Reading a minibinder interface on a Sutterella VRR-NUC protein

The surface this binder covers belongs to a VRR-NUC domain-containing protein from Sutterella. It is a patch of largely hydrophobic strands, bordered by loops and by helices that carry charged side chains. A 77-residue minibinder lies across it, making contact mainly through its first and third helices.

Target sequence: MTPEGRMIQYLRRAVKRAGGVSRKVVFTGHRGAPDQLIMLLGHSFFAEVKAPGCKPSPIQLIEHQTLRTDGGFAVYVVDSERAIDRMLLAEGASPFSGRGAP

Starting binder: SNHSSGEALIAFTRVLAEGMRRAVEEARSEEEARRIARRYAARLGDQFSPELVEEMAEQMMEIFVEAWRIQEERRAR

In silico complex, binder last:
Amino acid sequence: MTPEGRMIQYLRRAVKRAGGVSRKVVFTGHRGAPDQLIMLLGHSFFAEVKAPGCKPSPIQLIEHQTLRTDGGFAVYVVDSERAIDRMLLAEGASPFSGRGAP
Amino acid sequence: SNHSSGEALIAFTRVLAEGMRRAVEEARSEEEARRIARRYAARLGDQFSPELVEEMAEQMMEIFVEAWRIQEERRAR
Repeated sequence: MTPEGRMIQYLRRAVKRAGGVSRKVVFTGHRGAPDQLIMLLGHSFFAEVKAPGCKPSPIQLIEHQTLRTDGGFAVYVVDSERAIDRMLLAEGASPFSGRGAP
Repeated sequence: SNHSSGEALIAFTRVLAEGMRRAVEEARSEEEARRIARRYAARLGDQFSPELVEEMAEQMMEIFVEAWRIQEERRAR
């Protein structure tokens, strides 16, 4: 499994433990769009999952900013388990709530 | 080509987010969640070809059913 795939697996499990759902979304023709849609605690937000140390491309940065400023969505870039945990805390959930350690 | 890619991205994203919330809050079955996904995907017909709208509908049906199932499982606890 790739490093990015490991991060996606961790994200899906952490979101499920927090009571939400995350799924990959493909927007045909727009490769800069964030690839993970997360629904948690009655609202939706997005995450771009990167391999450790990798940064969003210029087109990803543009698409993320469009979603933030014009769409009103939170968009996160996560490249580690810690970043995922911080994202979930920021959106009102603990990655450890309800079901024990990840 | 008459629409900016940003407008298309926003339209898809809003439909996806609003529709998923609606499915979780209102659907009474998996079949109803699928119908909600198709209804919301059809709203994109002005901005995408019929083939792309169908692809989006299939993706949304899978997403909305999964979201609905997880939230129903939580409610049943």

Every structure here is a computer prediction, and every outcome is calculated from the modelled interface rather than measured. Each variant makes one edit to the parent sequence, meaning the best design so far.

The first variant is R74L. On helix 3, binder Arg74 rests against target Gly19 and hydrogen-bonds to its backbone. Is the edit beneficial, detrimental or neutral?

Prediction: Detrimental. The variant has no reliable modelled pose. Leucine's side chain cannot donate a hydrogen bond, so this end of the helix may lose its tether to the target loop.

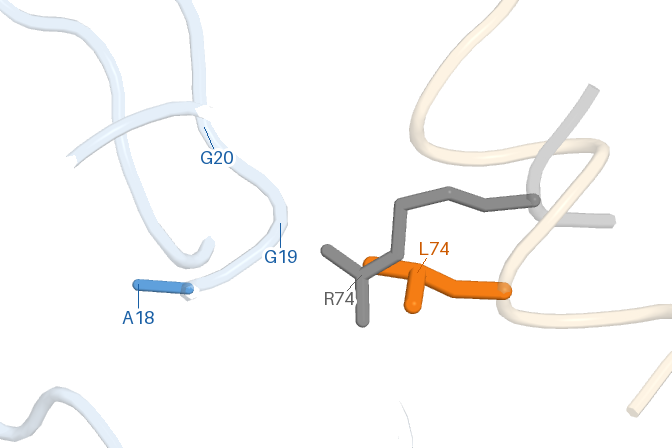
R74L near target Ala18, Gly19 and Gly20, with the old side chain in gray, the new one in orange and target residues in blue. These views use one predicted model apiece and draw its polar contacts as dashes; some don't hold up in repeat predictions, and the text doesn't count them.

L16T edits helix 1, where binder Leu16 sits against target Val25 and Leu37. True or false: this makes a weaker binder?

Prediction: True, binding is expected to weaken. The binder cannot be placed with confidence. Threonine is shorter, more polar and less suited to a helix, so it probably covers these greasy strand residues poorly.

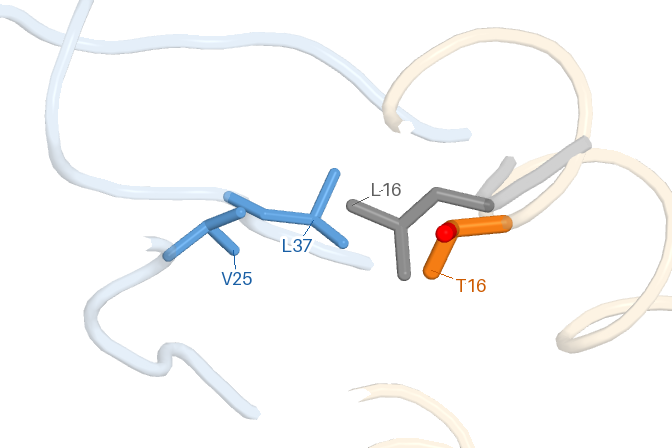
L16T overlaid on the parent's pose, with target Val25 and Leu37.

R74Y puts an aromatic ring in place of the binder arginine that bonds to the backbone of target Gly19. Is it an upgrade over the parent sequence?

Prediction: No, it's a downgrade. The pose is again uncertain. Tyrosine can donate a hydrogen bond, but its rigid ring may not reach the backbone as flexible arginine does.

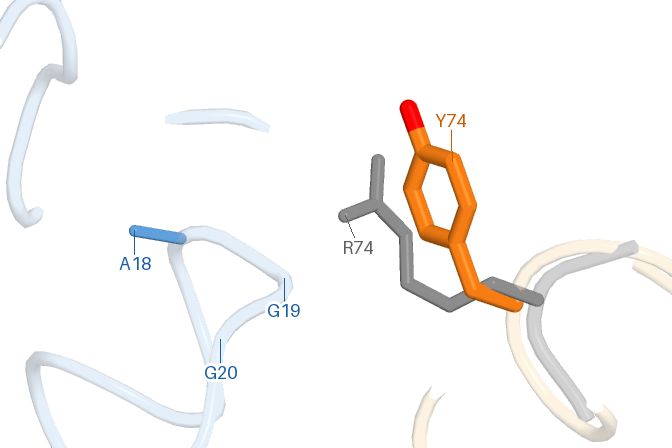
R74Y beside target Ala18, Gly19 and Gly20.

R21G removes the side chain of binder Arg21, on helix 1, which only grazes target Met39 and Gly42. Is the result a better binder, a worse one or an equivalent?

Prediction: A far better binder, and the new parent sequence. Gly21 makes no consistent contact itself, but the pose shifts. The backbone of binder Gly6 gains a hydrogen bond to target Glu63, and binder Ala8 meets target Phe27. Binder Leu9 trades target Phe27 and Glu63 for Val25, while binder Thr13 leaves target Leu67. Removing a bulky, charged side chain may let the helix settle differently.

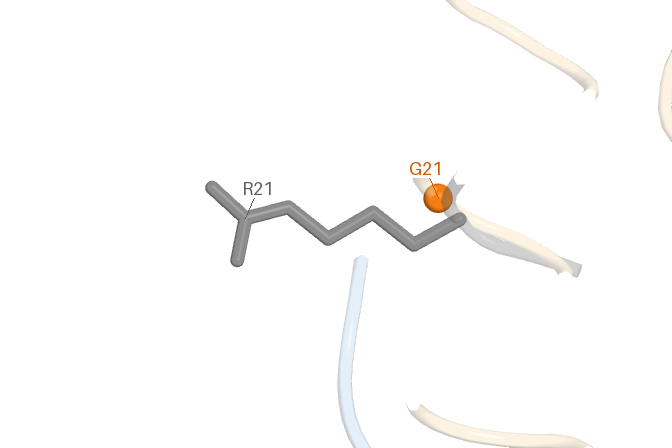
R21G with the old binder overlaid on the new pose and no target residue close enough to draw.

E66L changes binder Glu66, on helix 3, which touches target Val21 and forms a salt bridge with target Arg23. Does binding go up, go down or stay flat?

Prediction: Down, by a wide margin. No dependable pose emerges. Leucine could suit the valine, but it has no charge to offer the arginine, which is the likely cost.

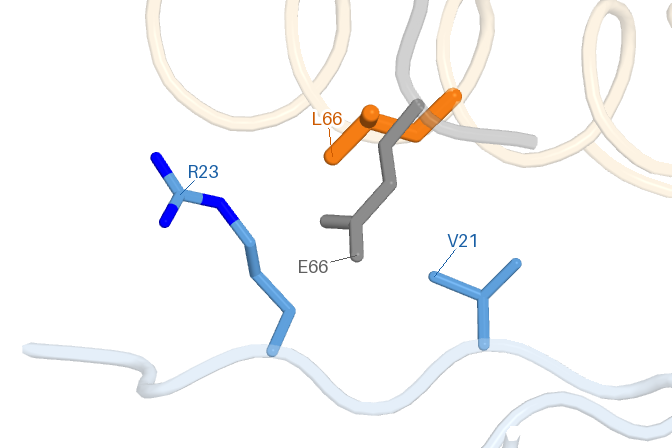
E66L with target Val21 and Arg23.

M20R replaces binder Met20, a helix 1 residue lying against target Met39. Which label fits: beneficial, detrimental or neutral?

Prediction: Strongly detrimental. The complex has no convincing arrangement. Arginine probably brings a charge onto a hydrophobic spot where nothing compensates for the water it must shed.

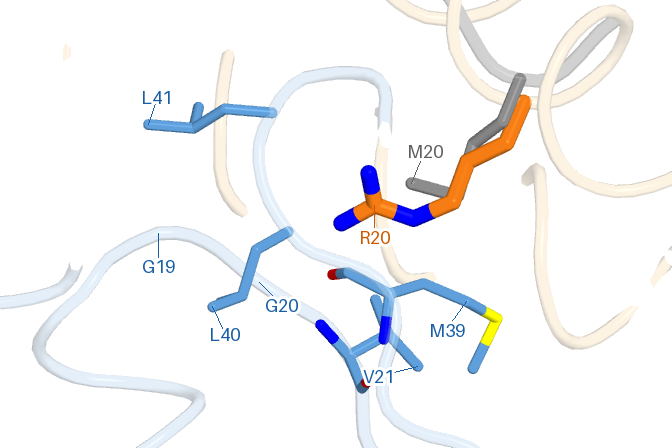
M20R overlaid on the parent's pose, near target residues including Val21, Met39 and Leu41.

E66Q swaps an acid for an amide at binder Glu66, the partner of target Val21 and Arg23. True or false: the binder becomes weaker?

Prediction: True, it is computed to be much weaker. Its placement is unresolved. Glutamine keeps nearly the same size and shape, which points to the negative charge as the important feature.

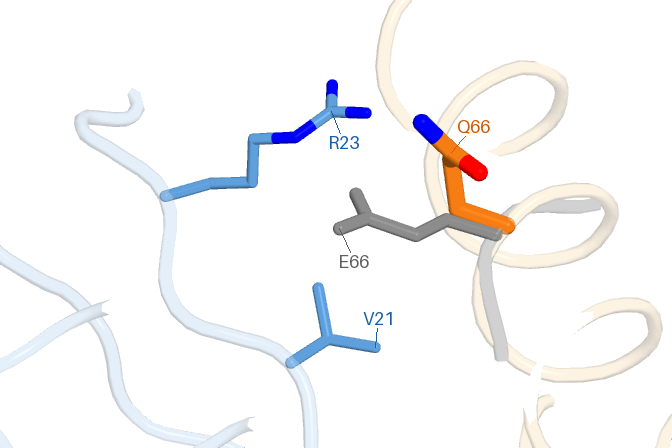
E66Q overlaid on the parent's pose, with target Val21 and Arg23.

L52V shortens binder Leu52, on helix 3, which leans on target Phe27. Is this an upgrade for binding?

Prediction: No, it's a large downgrade. Val52 contacts target Thr28 instead. Binder Ser5, Gly6 and Ala8 lose their respective contacts with target His30, Glu63 and Phe27, while binder Leu9, Thr13 and Leu16 regain target Phe27, Leu67 and Leu37. This resembles the starting interface, so leucine's reach may help hold the parent's arrangement.

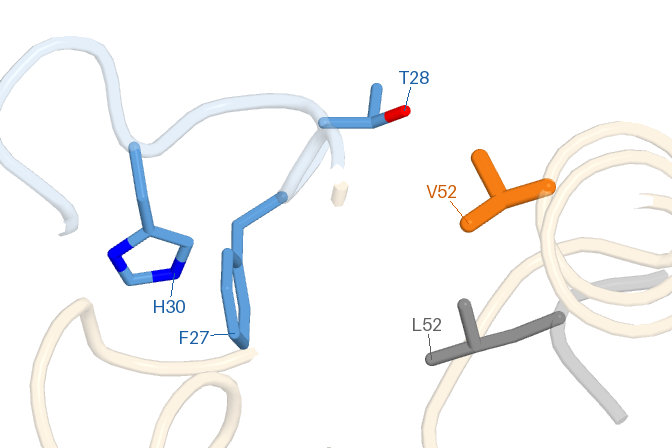
L52V beside target Phe27, Thr28 and His30.

L16M gives a longer, unbranched side chain to binder position 16, where leucine now touches target Met39. Better binder, worse binder or equivalent?

Prediction: A much worse binder. There is no trustworthy pose to inspect. Methionine is also hydrophobic, so the position seems to depend on leucine's shape as well as its greasiness.

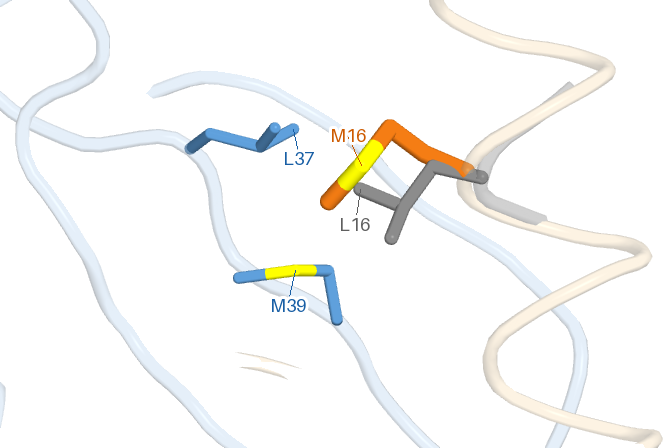
L16M overlaid on the parent's pose, with target Leu37 and Met39.

T13L alters binder Thr13, which nestles among target Leu37, Phe46 and Phe73 from helix 1. Is binding up, down or flat?

Prediction: Sharply down. The binder finds no well-defined position. Although the surroundings are hydrophobic, there may be too little room for leucine without lifting the helix.

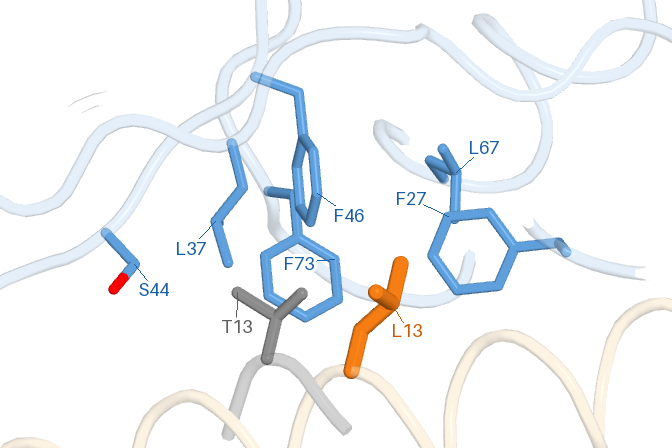
T13L among target residues including Leu37, Phe46, Leu67 and Phe73.

E66W places tryptophan where binder Glu66 meets target Val21 and Arg23. Is that beneficial, detrimental or neutral?

Prediction: Highly detrimental. The modelled docking is unreliable. Tryptophan can stack against arginine, but here a large ring apparently cannot stand in for the salt bridge.

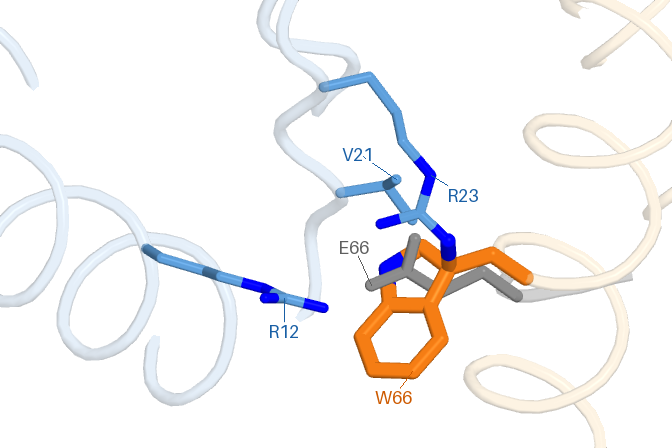
E66W with target Arg12, Val21 and Arg23.

R74H edits binder Arg74, which in this parent touches target Gly19 and hydrogen-bonds to the backbone of target Arg17. True or false: the edit weakens binding?

Prediction: True, and the expected loss is large. His74 still touches Gly19, but the hydrogen bond disappears and the pose shifts. Binder Ser5, Gly6 and Ala8 lose contacts, while binder Leu9 picks up target Phe27 and His30, and binder Thr13 picks up target Leu67. Histidine is probably too short to bond to the backbone as arginine does.

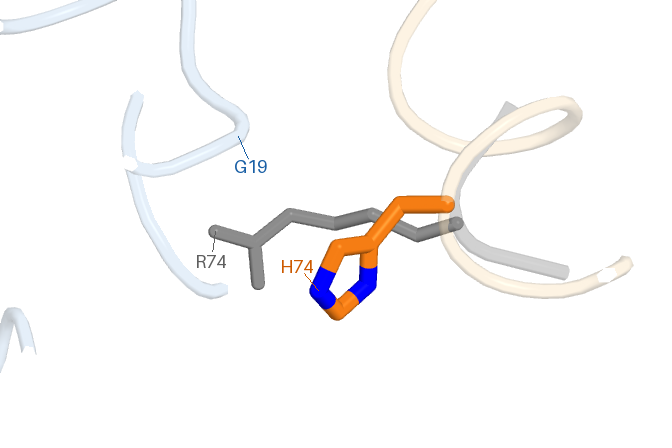
R74H near target Gly19, with the old binder overlaid on the new pose.

E62Q neutralizes binder Glu62, on helix 3, which makes a second salt bridge to target Arg23. Is it an upgrade over the parent sequence?

Prediction: No, it's a sideways move, and the parent stays. Gln62 hydrogen-bonds to the same arginine, while binder Gln71 loses a hydrogen bond to the backbone of target Gly19. A neutral polar partner seems sufficient at position 62, in contrast to position 66.

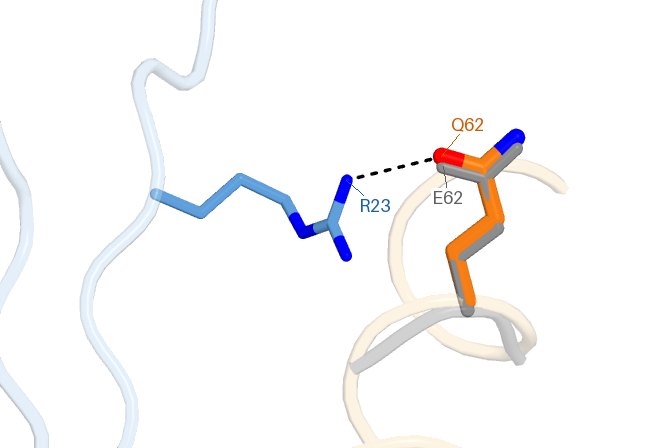
E62Q beside target Arg23.

E66K reverses the charge of binder Glu66, which lies on target Val21 and pairs with target Arg23. Is the binder better, worse or equivalent?

Prediction: Far worse. No credible pose is found. Lysine would remove the salt bridge and probably repel the arginine, in keeping with the other edits that take away this negative charge.

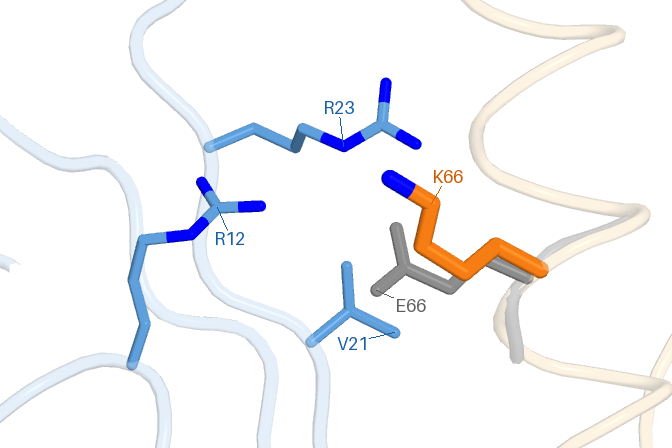
E66K overlaid on the parent's pose, with target Arg12, Val21 and Arg23.

A8I enlarges binder Ala8, early in helix 1, whose methyl group touches target Phe27. Does binding move up, move down or stay flat?

Prediction: Up, and this variant becomes the parent sequence. Ile8 contacts both Phe27 and His30 of the target. The backbone of binder His3 gains a hydrogen bond to that histidine, and binder Ser4 and Ser5 engage target Glu63. Binder Arg14, Gln71 and Arg74 lose their bonds to the target backbone at Asp70, Gly19 and Arg17, respectively. Fuller coverage of the loop, with a better anchored N-terminus, plausibly outweighs those losses.

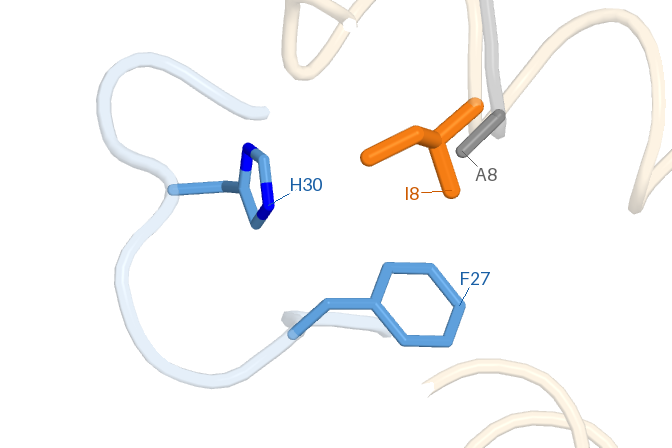
A8I with target Phe27 and His30.

L16F introduces an aromatic ring at binder Leu16, which still rests on target Met39. Beneficial, detrimental or neutral?

Prediction: Severely detrimental. The pose is too uncertain to read. The ring may be too bulky for this spot, adding to the signs that leucine's particular shape matters.

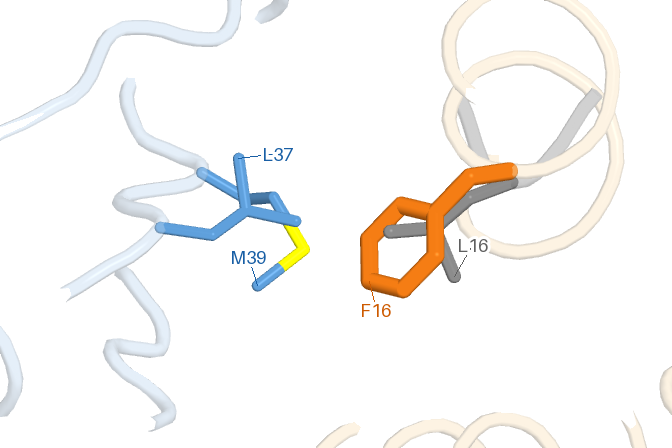
L16F overlaid on the parent's pose, with target Leu37 and Met39.

E62L puts a hydrophobic side chain in place of binder Glu62, which is salt-bridged to target Arg23. True or false: this gives a weaker binder?

Prediction: True, modelled binding weakens. Leu62 only brushes the arginine. Binder Ser5 gains contacts with target Ala33 and Glu63, but binder Thr13 loses target Phe46, and binder Gln59 loses its hydrogen bond to the backbone of target Val26. Since glutamine is tolerated, position 62 probably needs a polar group to meet the arginine.

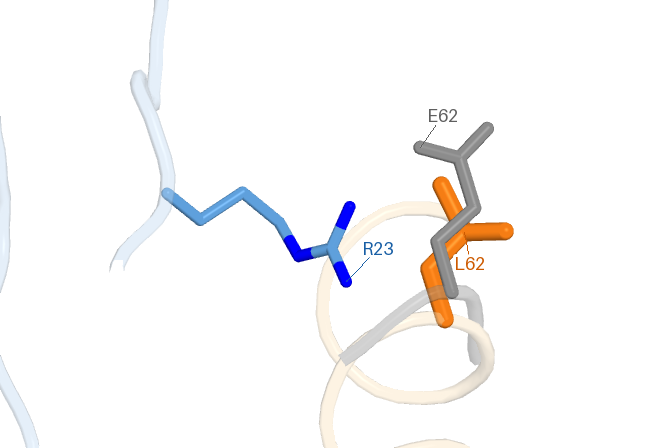
E62L beside target Arg23.

The best design overall carries R21G and A8I, and it is predicted to bind far better than the start, with a confidently modelled interface.

Final binder: SNHSSGEILIAFTRVLAEGMGRAVEEARSEEEARRIARRYAARLGDQFSPELVEEMAEQMMEIFVEAWRIQEERRAR

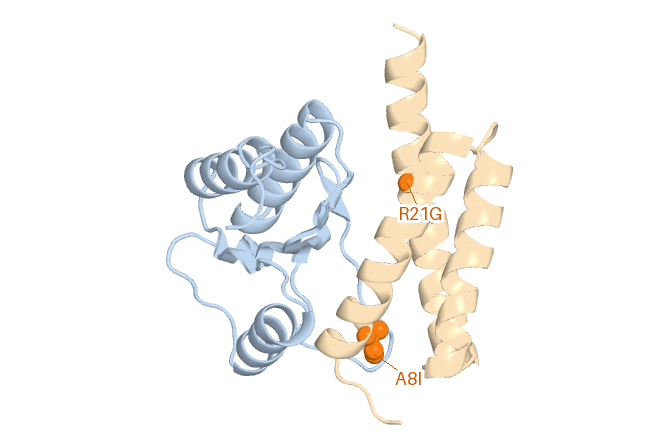
The final complex, with the target in pale blue, the binder in pale orange and side chains that differ from the start as orange spheres.

The predictions favor a binder with a closely fitted, mostly hydrophobic face on helix 1. Binder Leu9, Ile10 and Phe12, which these variants leave untested, cover a patch that includes target Val25, Phe27, Phe46, Leu67 and Phe73. Beside them, the preference is for compact Thr13 against the target's aromatic rings, and for Leu16 and Met20 against target Met39. Binder Ile8 and Leu52 supply hydrophobic reach toward target Phe27. At binder position 21, glycine is strongly favored over arginine despite making no steady contact.

On helix 3, the predictions favor polar partners for target Arg23: a negative charge at binder position 66, and glutamate or glutamine at 62. Arginine beats every alternative tried at binder position 74, although it has no steady contact in the final model, so contacts explain that preference only in part. The changes to avoid on the binder are removing the charge at 66, making 62 hydrophobic, putting arginine at 20, enlarging 13, shortening 52 and reshaping the leucine at 16.